The target is a YlxP-like protein. Its site is a stretch of β-sheet with adjoining loops and part of a helix, where charged and hydrophobic side chains lie close together.

Target sequence: MSIGSLIIEAMIYNAQSLKQKRSVTKSVAARLKQRLNVSIAEINHQDVWQRTEWAIVSVSAEKKQAEKELQKAISILETYNDLEITNITWEWL

Starting antibody Fv: VH: QVQLVQSGAEVKKPGASVKVSCKAFGYIFLFHLLHWVRQAPGQGLEWVGWINPRRGRTNYAQKFQGRVTMTRDTSISTAYMELSRLRSDDTAVYYCARMISTNFDFDIWGQGTMVTVSS VL: DIQMTQSPSSVSASVGDRVTIACRASESISKILNWYQQRPGKAPQLLIYAASSLQSGVPSRFSGSGSGTDFTLTINSLQPEDFATYYCQQSNTTSVTFGGGTKLEIK

Predicted complex (target, then binder):
Amino acid sequence: MSIGSLIIEAMIYNAQSLKQKRSVTKSVAARLKQRLNVSIAEINHQDVWQRTEWAIVSVSAEKKQAEKELQKAISILETYNDLEITNITWEWL
Amino acid sequence: QVQLVQSGAEVKKPGASVKVSCKAFGYIFLFHLLHWVRQAPGQGLEWVGWINPRRGRTNYAQKFQGRVTMTRDTSISTAYMELSRLRSDDTAVYYCARMISTNFDFDIWGQGTMVTVSS
Amino acid sequence: DIQMTQSPSSVSASVGDRVTIACRASESISKILNWYQQRPGKAPQLLIYAASSLQSGVPSRFSGSGSGTDFTLTINSLQPEDFATYYCQQSNTTSVTFGGGTKLEIK
Repeated sequence: MSIGSLIIEAMIYNAQSLKQKRSVTKSVAARLKQRLNVSIAEINHQDVWQRTEWAIVSVSAEKKQAEKELQKAISILETYNDLEITNITWEWL
Repeated sequence: QVQLVQSGAEVKKPGASVKVSCKAFGYIFLFHLLHWVRQAPGQGLEWVGWINPRRGRTNYAQKFQGRVTMTRDTSISTAYMELSRLRSDDTAVYYCARMISTNFDFDIWGQGTMVTVSS
Repeated sequence: DIQMTQSPSSVSASVGDRVTIACRASESISKILNWYQQRPGKAPQLLIYAASSLQSGVPSRFSGSGSGTDFTLTINSLQPEDFATYYCQQSNTTSVTFGGGTKLEIK
């Protein structure tokens, strides 16, 4: 059993309020949960309009499968034009 | 051991272009934004823009839109800033700086590159 | 763009003095404010991040405070090496803005 996590720092270019930011972050969370077997939470920058930090977690019987799921999460994030990933940290439990 | 090493001083005429390089050592180049900041003699710090080495996306200060191009070569951990249509008020020291994503601060700076624009 | 107004633009002080430098943002930047020291002929060096956290190796005579729009840098018991120029910096948005700088000179 492997538990993989991503800590992702990202910018949100066009957010001019917390409401606009949450529109983007809620869309991201919904898309990831719909397409993948992951859990996602914003873990920092909650009061910053154009910044976010997510934790994204996947569990599998094997590390390679959890890693593939988390790499798919990164790929989905990169489809958002107003979102720019600025750092990715991998951790394994 | 973490450092940013910049190319040497440049003297240019008005209307020319300059390209400054910034080579990263001792950290994973793809993991941090790289910013460019300039300082005219006797003046304050002026942000020029950033590049994300991962995919090459850039963001430029409005003042420099249309004149600045930032690129990178990930195979040699090197970023570049090119400024075109130079004029005398572009005379400055140009710094590259690494941004730490959690605090959005610049913890490591290059030594600076003096660019002098004179006729 | 967020405007950063730094005051005073210069200050003369003696060794042992207490100096306070102010930085005001045109809109709230939460605690996303950093302070830098620049000695003549050198690149800036990070002193304080997140408004009040000291960077590793920075003496405890430096302190920062503030949140929202109003921030201060305080230097207690000024030392000879503290005569430099100080800048505040925000990056609450995707663009970065520096204050105009405060030159601290020996009296």

All structures are computed, and each swap's effect is deduced from how the predicted interface is rated, with nothing measured. Numbering is sequential along each chain, and residues never labelled heavy-chain or light-chain are the target's.

At the start, heavy-chain Asn52, Arg54 and Arg57 meet the acidic Glu78 and Glu84, while heavy-chain Leu33 and Trp50 cover Met11. Heavy-chain Phe104 and light-chain CDR-L3 gather around Arg51. Each variant is compared with the parent, the best design so far.

The first variant swaps heavy-chain methionine 99 to histidine and light-chain threonine 94 to asparagine, and predicted affinity improves. In CDR-H3, the methionine only grazes Arg51, whereas the histidine rests on Thr86. The CDR-L3 asparagine loosens the threonine's hold on Met11, Tyr13 and Gln50. Elsewhere, heavy-chain Phe31 gains a backbone hydrogen bond with Ile88 and packs against Ile88 and Trp90, which may outweigh the losses. Both swaps carry forward, with neither credited alone.

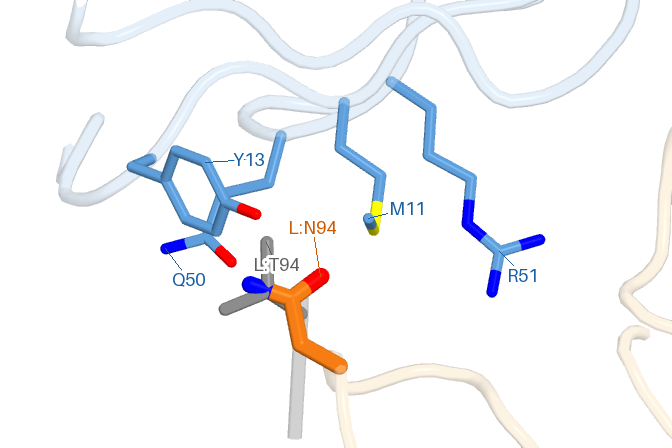
Light-chain threonine 94 (gray) to asparagine (orange), with target Met11, Tyr13, Gln50 and Arg51 in blue. The close-ups each come from a single predicted structure, whose polar contacts are dashed; a bond that most other predictions lack is treated as absent in the text.

Changing heavy-chain histidine 99 to arginine and light-chain asparagine 94 back to threonine is predicted to reduce affinity. The threonine regains Met11 and Tyr13, and the arginine forms a salt bridge with Glu9 and a hydrogen bond to Thr86. However, it also brings positive charge near Arg51, and heavy-chain Thr102 loses a bond to Glu9. Repulsion may contribute to the decline.

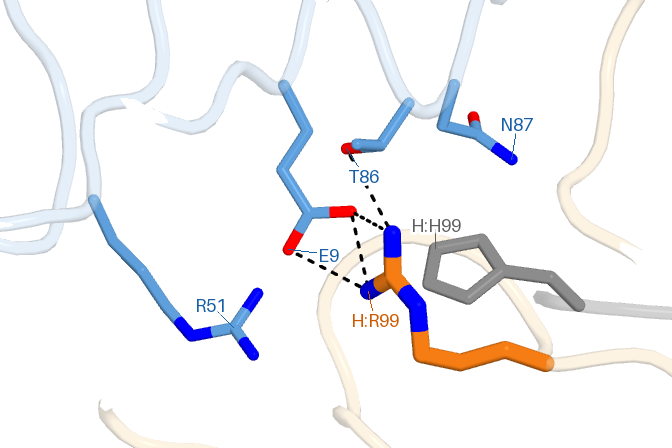
Heavy-chain histidine 99 to arginine, with target Glu9, Arg51 and Thr86.

By the model's account, heavy-chain leucine 33 to histidine likely diminishes binding greatly. This CDR-H1 leucine packs against Thr86 and pairs with its backbone. The variant cannot be placed reliably on the target, perhaps because a polar ring fits this close contact poorly.

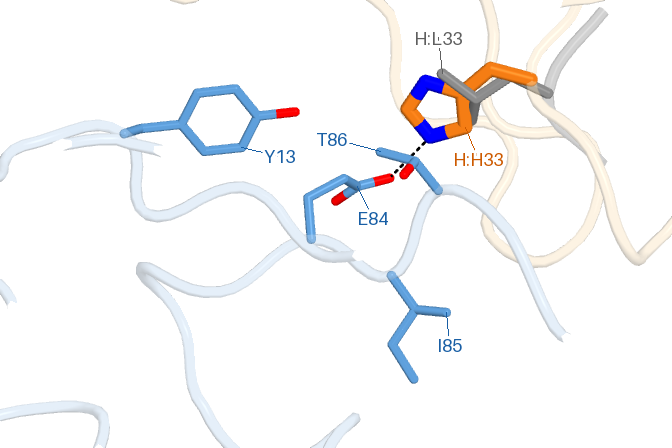
Heavy-chain leucine 33 to histidine, with target Glu84, Ile85 and Thr86.

With heavy-chain phenylalanine 31 to tyrosine, predicted affinity stays about the same. Either CDR-H1 ring lies against Ile88 and Trp90 with the backbone bond intact. Tyrosine adds a hydrogen bond to Trp90 for no evident benefit, so the parent keeps phenylalanine.

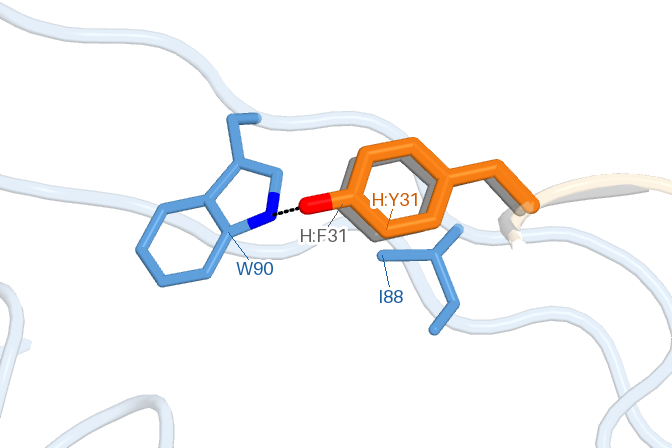
Heavy-chain phenylalanine 31 to tyrosine, with target Ile88 and Trp90.

Heavy-chain asparagine 52 to phenylalanine, paired with light-chain threonine 93 to valine, is predicted to reduce affinity sharply. The CDR-H2 asparagine hydrogen-bonds to Glu84 and the Ile85 backbone, which a phenyl ring cannot do, while the threonine only brushes Arg51. That makes the heavy-chain swap the likelier cause, though no dependable structure emerges to check it.

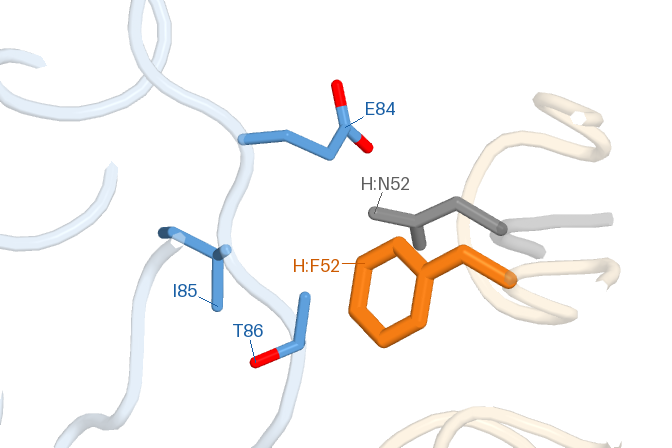
Heavy-chain asparagine 52 to phenylalanine, with target Glu84, Ile85 and Thr86.

Swapping heavy-chain arginine 54 to lysine and light-chain serine 91 to glycine likely weakens modelled binding severely. The arginine forms a salt bridge with Glu78 and leans on Ile88, and the serine's backbone bonds to Arg51. The variant's placement is uncertain. Lysine's shorter reach or glycine's flexibility could each be responsible.

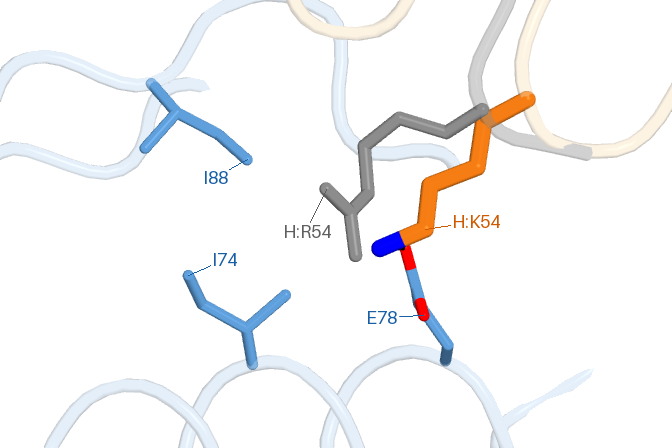
Heavy-chain arginine 54 to lysine, with target Ile74, Glu78 and Ile88.

For heavy-chain leucine 34 to methionine with heavy-chain phenylalanine 104 to tryptophan, computed affinity rises above the parent's. Position 34 makes no lasting contact either way. Tryptophan keeps the packing on Met11 and Arg51 and adds a hydrogen bond to Glu9, plausibly an advantage of its ring NH. New bonds also join heavy-chain Arg55 to the Glu78 backbone and light-chain Asn94 to Gln50. The swaps are kept as a pair.

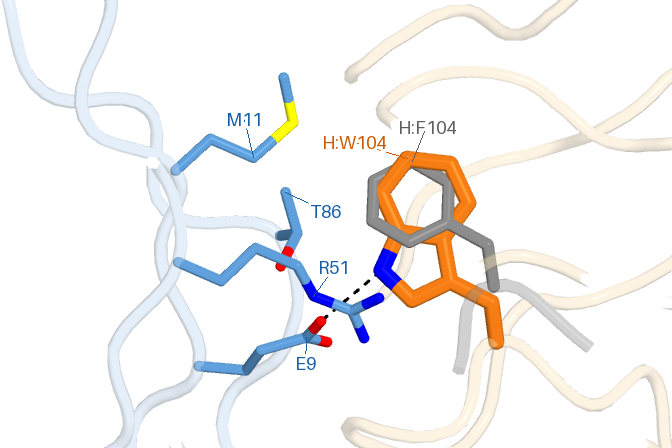
Heavy-chain phenylalanine 104 to tryptophan, with target Glu9, Met11 and Arg51.

Heavy-chain arginine 57 to tryptophan, alongside light-chain isoleucine 32 to serine, is expected to lower affinity greatly. The arginine packs against Tyr13 and forms a salt bridge with Glu84, while the CDR-L1 isoleucine hardly reaches His45 and Arg51. No convincing complex results, possibly because the charge pairing is gone.

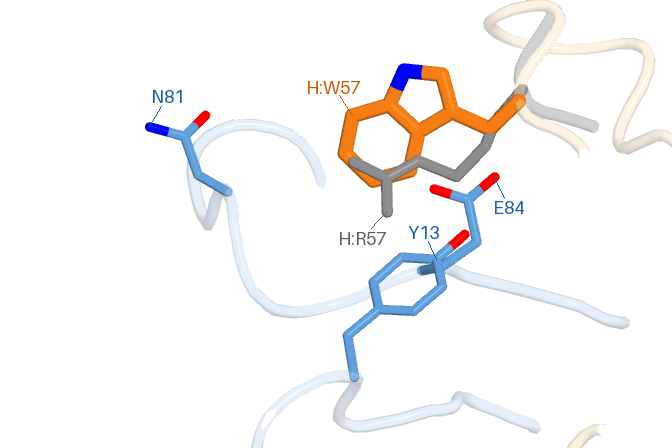
Heavy-chain arginine 57 to tryptophan, with target Tyr13, Asn81 and Glu84.

The model suggests that heavy-chain phenylalanine 31 to glycine diminishes binding. The backbone bond to Ile88 survives, but the packing against Ile88 and Trp90 disappears. Together with the tyrosine variant, this implies that the ring itself contributes.

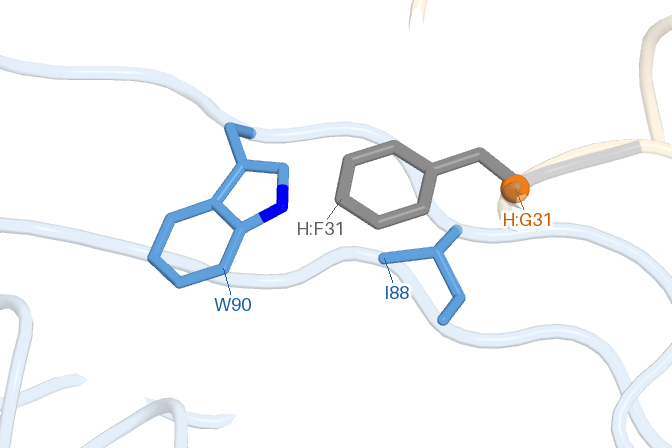
Heavy-chain phenylalanine 31 to glycine, with target Ile88 and Trp90.

With heavy-chain leucine 33 to asparagine and heavy-chain asparagine 52 to tyrosine, predicted affinity falls far below the parent's. The swaps replace the side chains that cover Thr86 and bond to Glu84 and Ile85, and the model settles on no trustworthy arrangement. As before, polarity at 33 or bulk at 52 may be the problem.

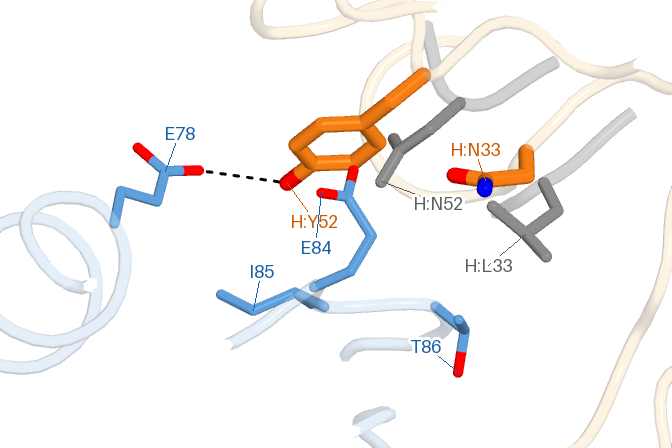
Heavy-chain leucine 33 to asparagine and asparagine 52 to tyrosine, with target Glu84, Ile85 and Thr86.

Changing heavy-chain histidine 99 to glutamine and heavy-chain tryptophan 104 to glutamine is predicted to cut affinity steeply. Both parent residues hydrogen-bond to Glu9, and neither glutamine does, although the one at 104 still contacts Met11 and bonds to Arg51. Heavy-chain Phe31 also loses its backbone bond with Ile88, suggesting a disturbance beyond CDR-H3.

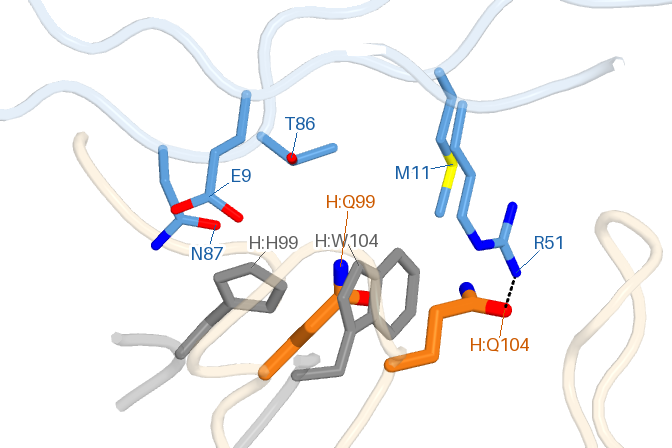
Heavy-chain histidine 99 and tryptophan 104 each to glutamine, with target Glu9, Met11, Arg51 and Thr86.

Heavy-chain threonine 102 to glycine, with light-chain threonine 93 to proline, likely enhances binding in the model. Glycine gives up contacts with Glu9, His45 and Glu53 but keeps the backbone bond to Arg51. Where the light-chain threonine only skims Arg51, proline bonds to it through the backbone and packs against Gln50. Light-chain Ser91 gains a bond to Arg51 too, so a closer fit there may explain the result. Both swaps enter the parent.

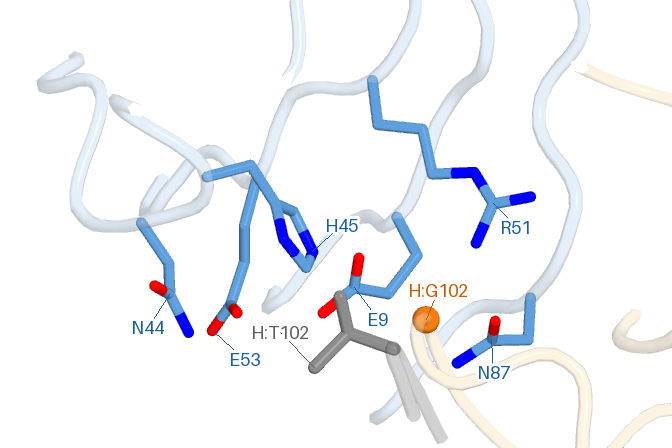
Heavy-chain threonine 102 to glycine, with target Glu9, His45, Arg51 and Glu53.

With light-chain isoleucine 32 to tyrosine, predicted affinity improves. Isoleucine scarcely reaches Val48 and Arg51, whereas tyrosine packs against both and against His45, to which it also hydrogen-bonds. The larger side chain appears to fill unused space, outweighing the loss of the bond from light-chain Pro93 to Arg51. The swap is kept.

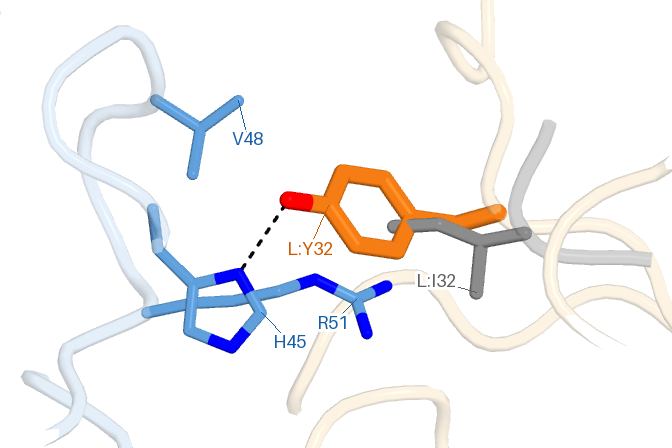
Light-chain isoleucine 32 to tyrosine, with target His45, Val48 and Arg51.

Heavy-chain phenylalanine 31 to tryptophan, combined with heavy-chain serine 101 to asparagine, is predicted to reduce affinity. Tryptophan retains the Ile88 and Trp90 contacts and adds a backbone bond to Asn87, while position 101 stays marginal. The contacts do not explain the decline.

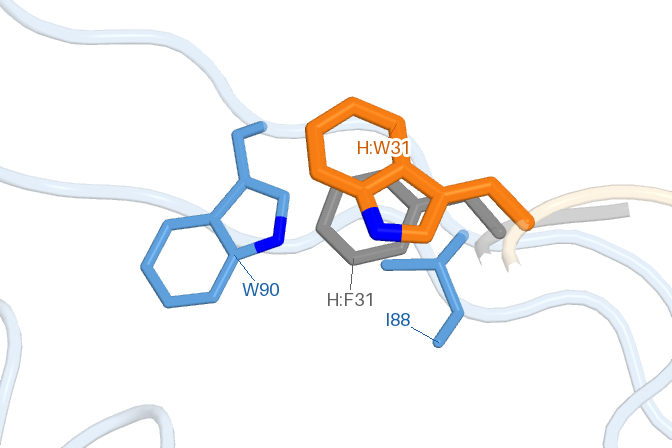
Heavy-chain phenylalanine 31 to tryptophan, with target Ile88 and Trp90.

According to the model, heavy-chain arginine 54 to glutamine with light-chain serine 91 to alanine likely weakens binding greatly. Glutamine loses the Glu78 salt bridge and the Ile88 packing. Alanine, lacking a hydroxyl, holds Arg51 only through its backbone. Either loss could matter.

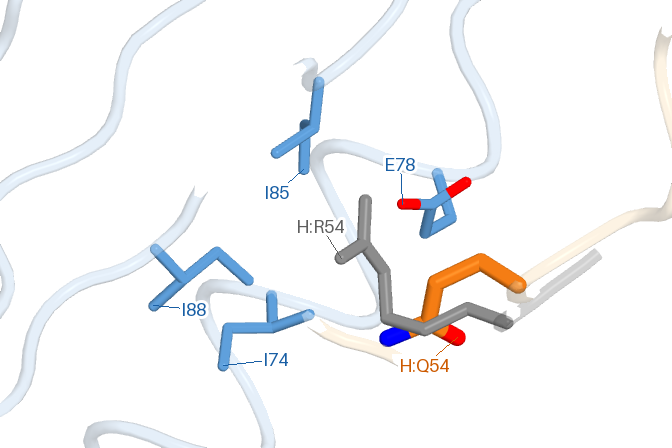
Heavy-chain arginine 54 to glutamine, with target Ile74, Glu78 and Ile88.

For heavy-chain asparagine 103 to glutamate with light-chain proline 93 to aspartate, computed affinity drops steeply. Like the asparagine, the glutamate remains peripheral, and it forms no salt bridge with Arg51. The aspartate forfeits proline's packing against Met11 and Gln50, and heavy-chain Trp50 also leaves Met11. The variant seems to trade packing for unpaired charges.

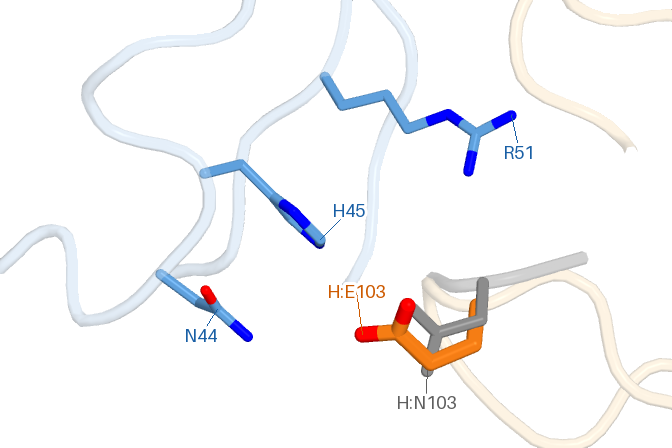
Heavy-chain asparagine 103 to glutamate, with target Asn44, His45 and Arg51.

Swapping heavy-chain histidine 99 to phenylalanine and heavy-chain asparagine 103 to serine is expected to reduce affinity sharply. The histidine lies against Thr86 and Asn87, while the asparagine only grazes Arg51. A nonpolar ring may suit those polar neighbours poorly, but the variant yields no reliable structure, and the serine could also alter the loop.

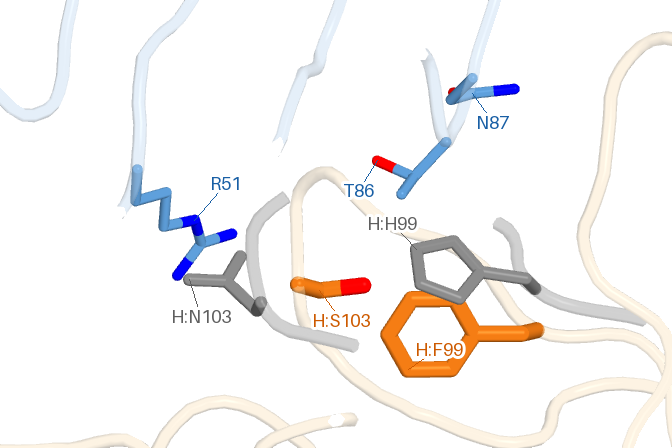
Heavy-chain histidine 99 to phenylalanine and asparagine 103 to serine, with target Arg51, Thr86 and Asn87.

The best design overall carries heavy-chain Met34, His99, Gly102 and Trp104 with light-chain Tyr32, Pro93 and Asn94. Its interface is modelled with confidence, and it is predicted to bind far better than the starting antibody.

Final sequence: VH: QVQLVQSGAEVKKPGASVKVSCKAFGYIFLFHLMHWVRQAPGQGLEWVGWINPRRGRTNYAQKFQGRVTMTRDTSISTAYMELSRLRSDDTAVYYCARHISGNWDFDIWGQGTMVTVSS VL: DIQMTQSPSSVSASVGDRVTIACRASESISKYLNWYQQRPGKAPQLLIYAASSLQSGVPSRFSGSGSGTDFTLTINSLQPEDFATYYCQQSNPNSVTFGGGTKLEIK

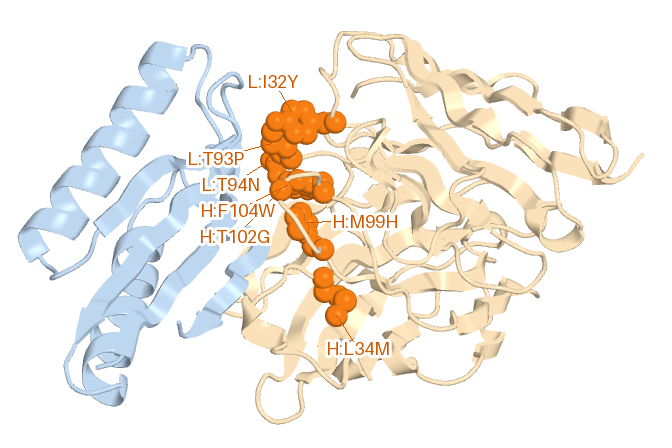
The final complex, with the target pale blue, the antibody pale orange and side chains changed from the start as orange spheres.

The predictions favor a binder that pairs with the target backbone at Thr86 and Ile88, using leucine at heavy-chain 33 and phenylalanine or tyrosine at heavy-chain 31. Facing Glu78 and Glu84, they favor keeping the compact heavy-chain Asn52 and the arginines at heavy-chain 54, 55 and 57. Heavy-chain His99 and Trp104 supply rings with polar groups over Met11, Thr86 and Asn87. Around His45, Gln50 and Arg51, the preferred set is heavy-chain Gly102 with light-chain Tyr32, Ser91 and Pro93, and only the tyrosine's benefit is shown in isolation.

Single swaps argue against glycine at heavy-chain 31 and histidine at heavy-chain 33. Paired swaps argue, less specifically, against aromatics at heavy-chain 52, replacing heavy-chain Arg54, Arg57 or His99, and adding acids at heavy-chain 103 and light-chain 93. An extra hydrogen bond or salt bridge does not by itself ensure better predicted binding.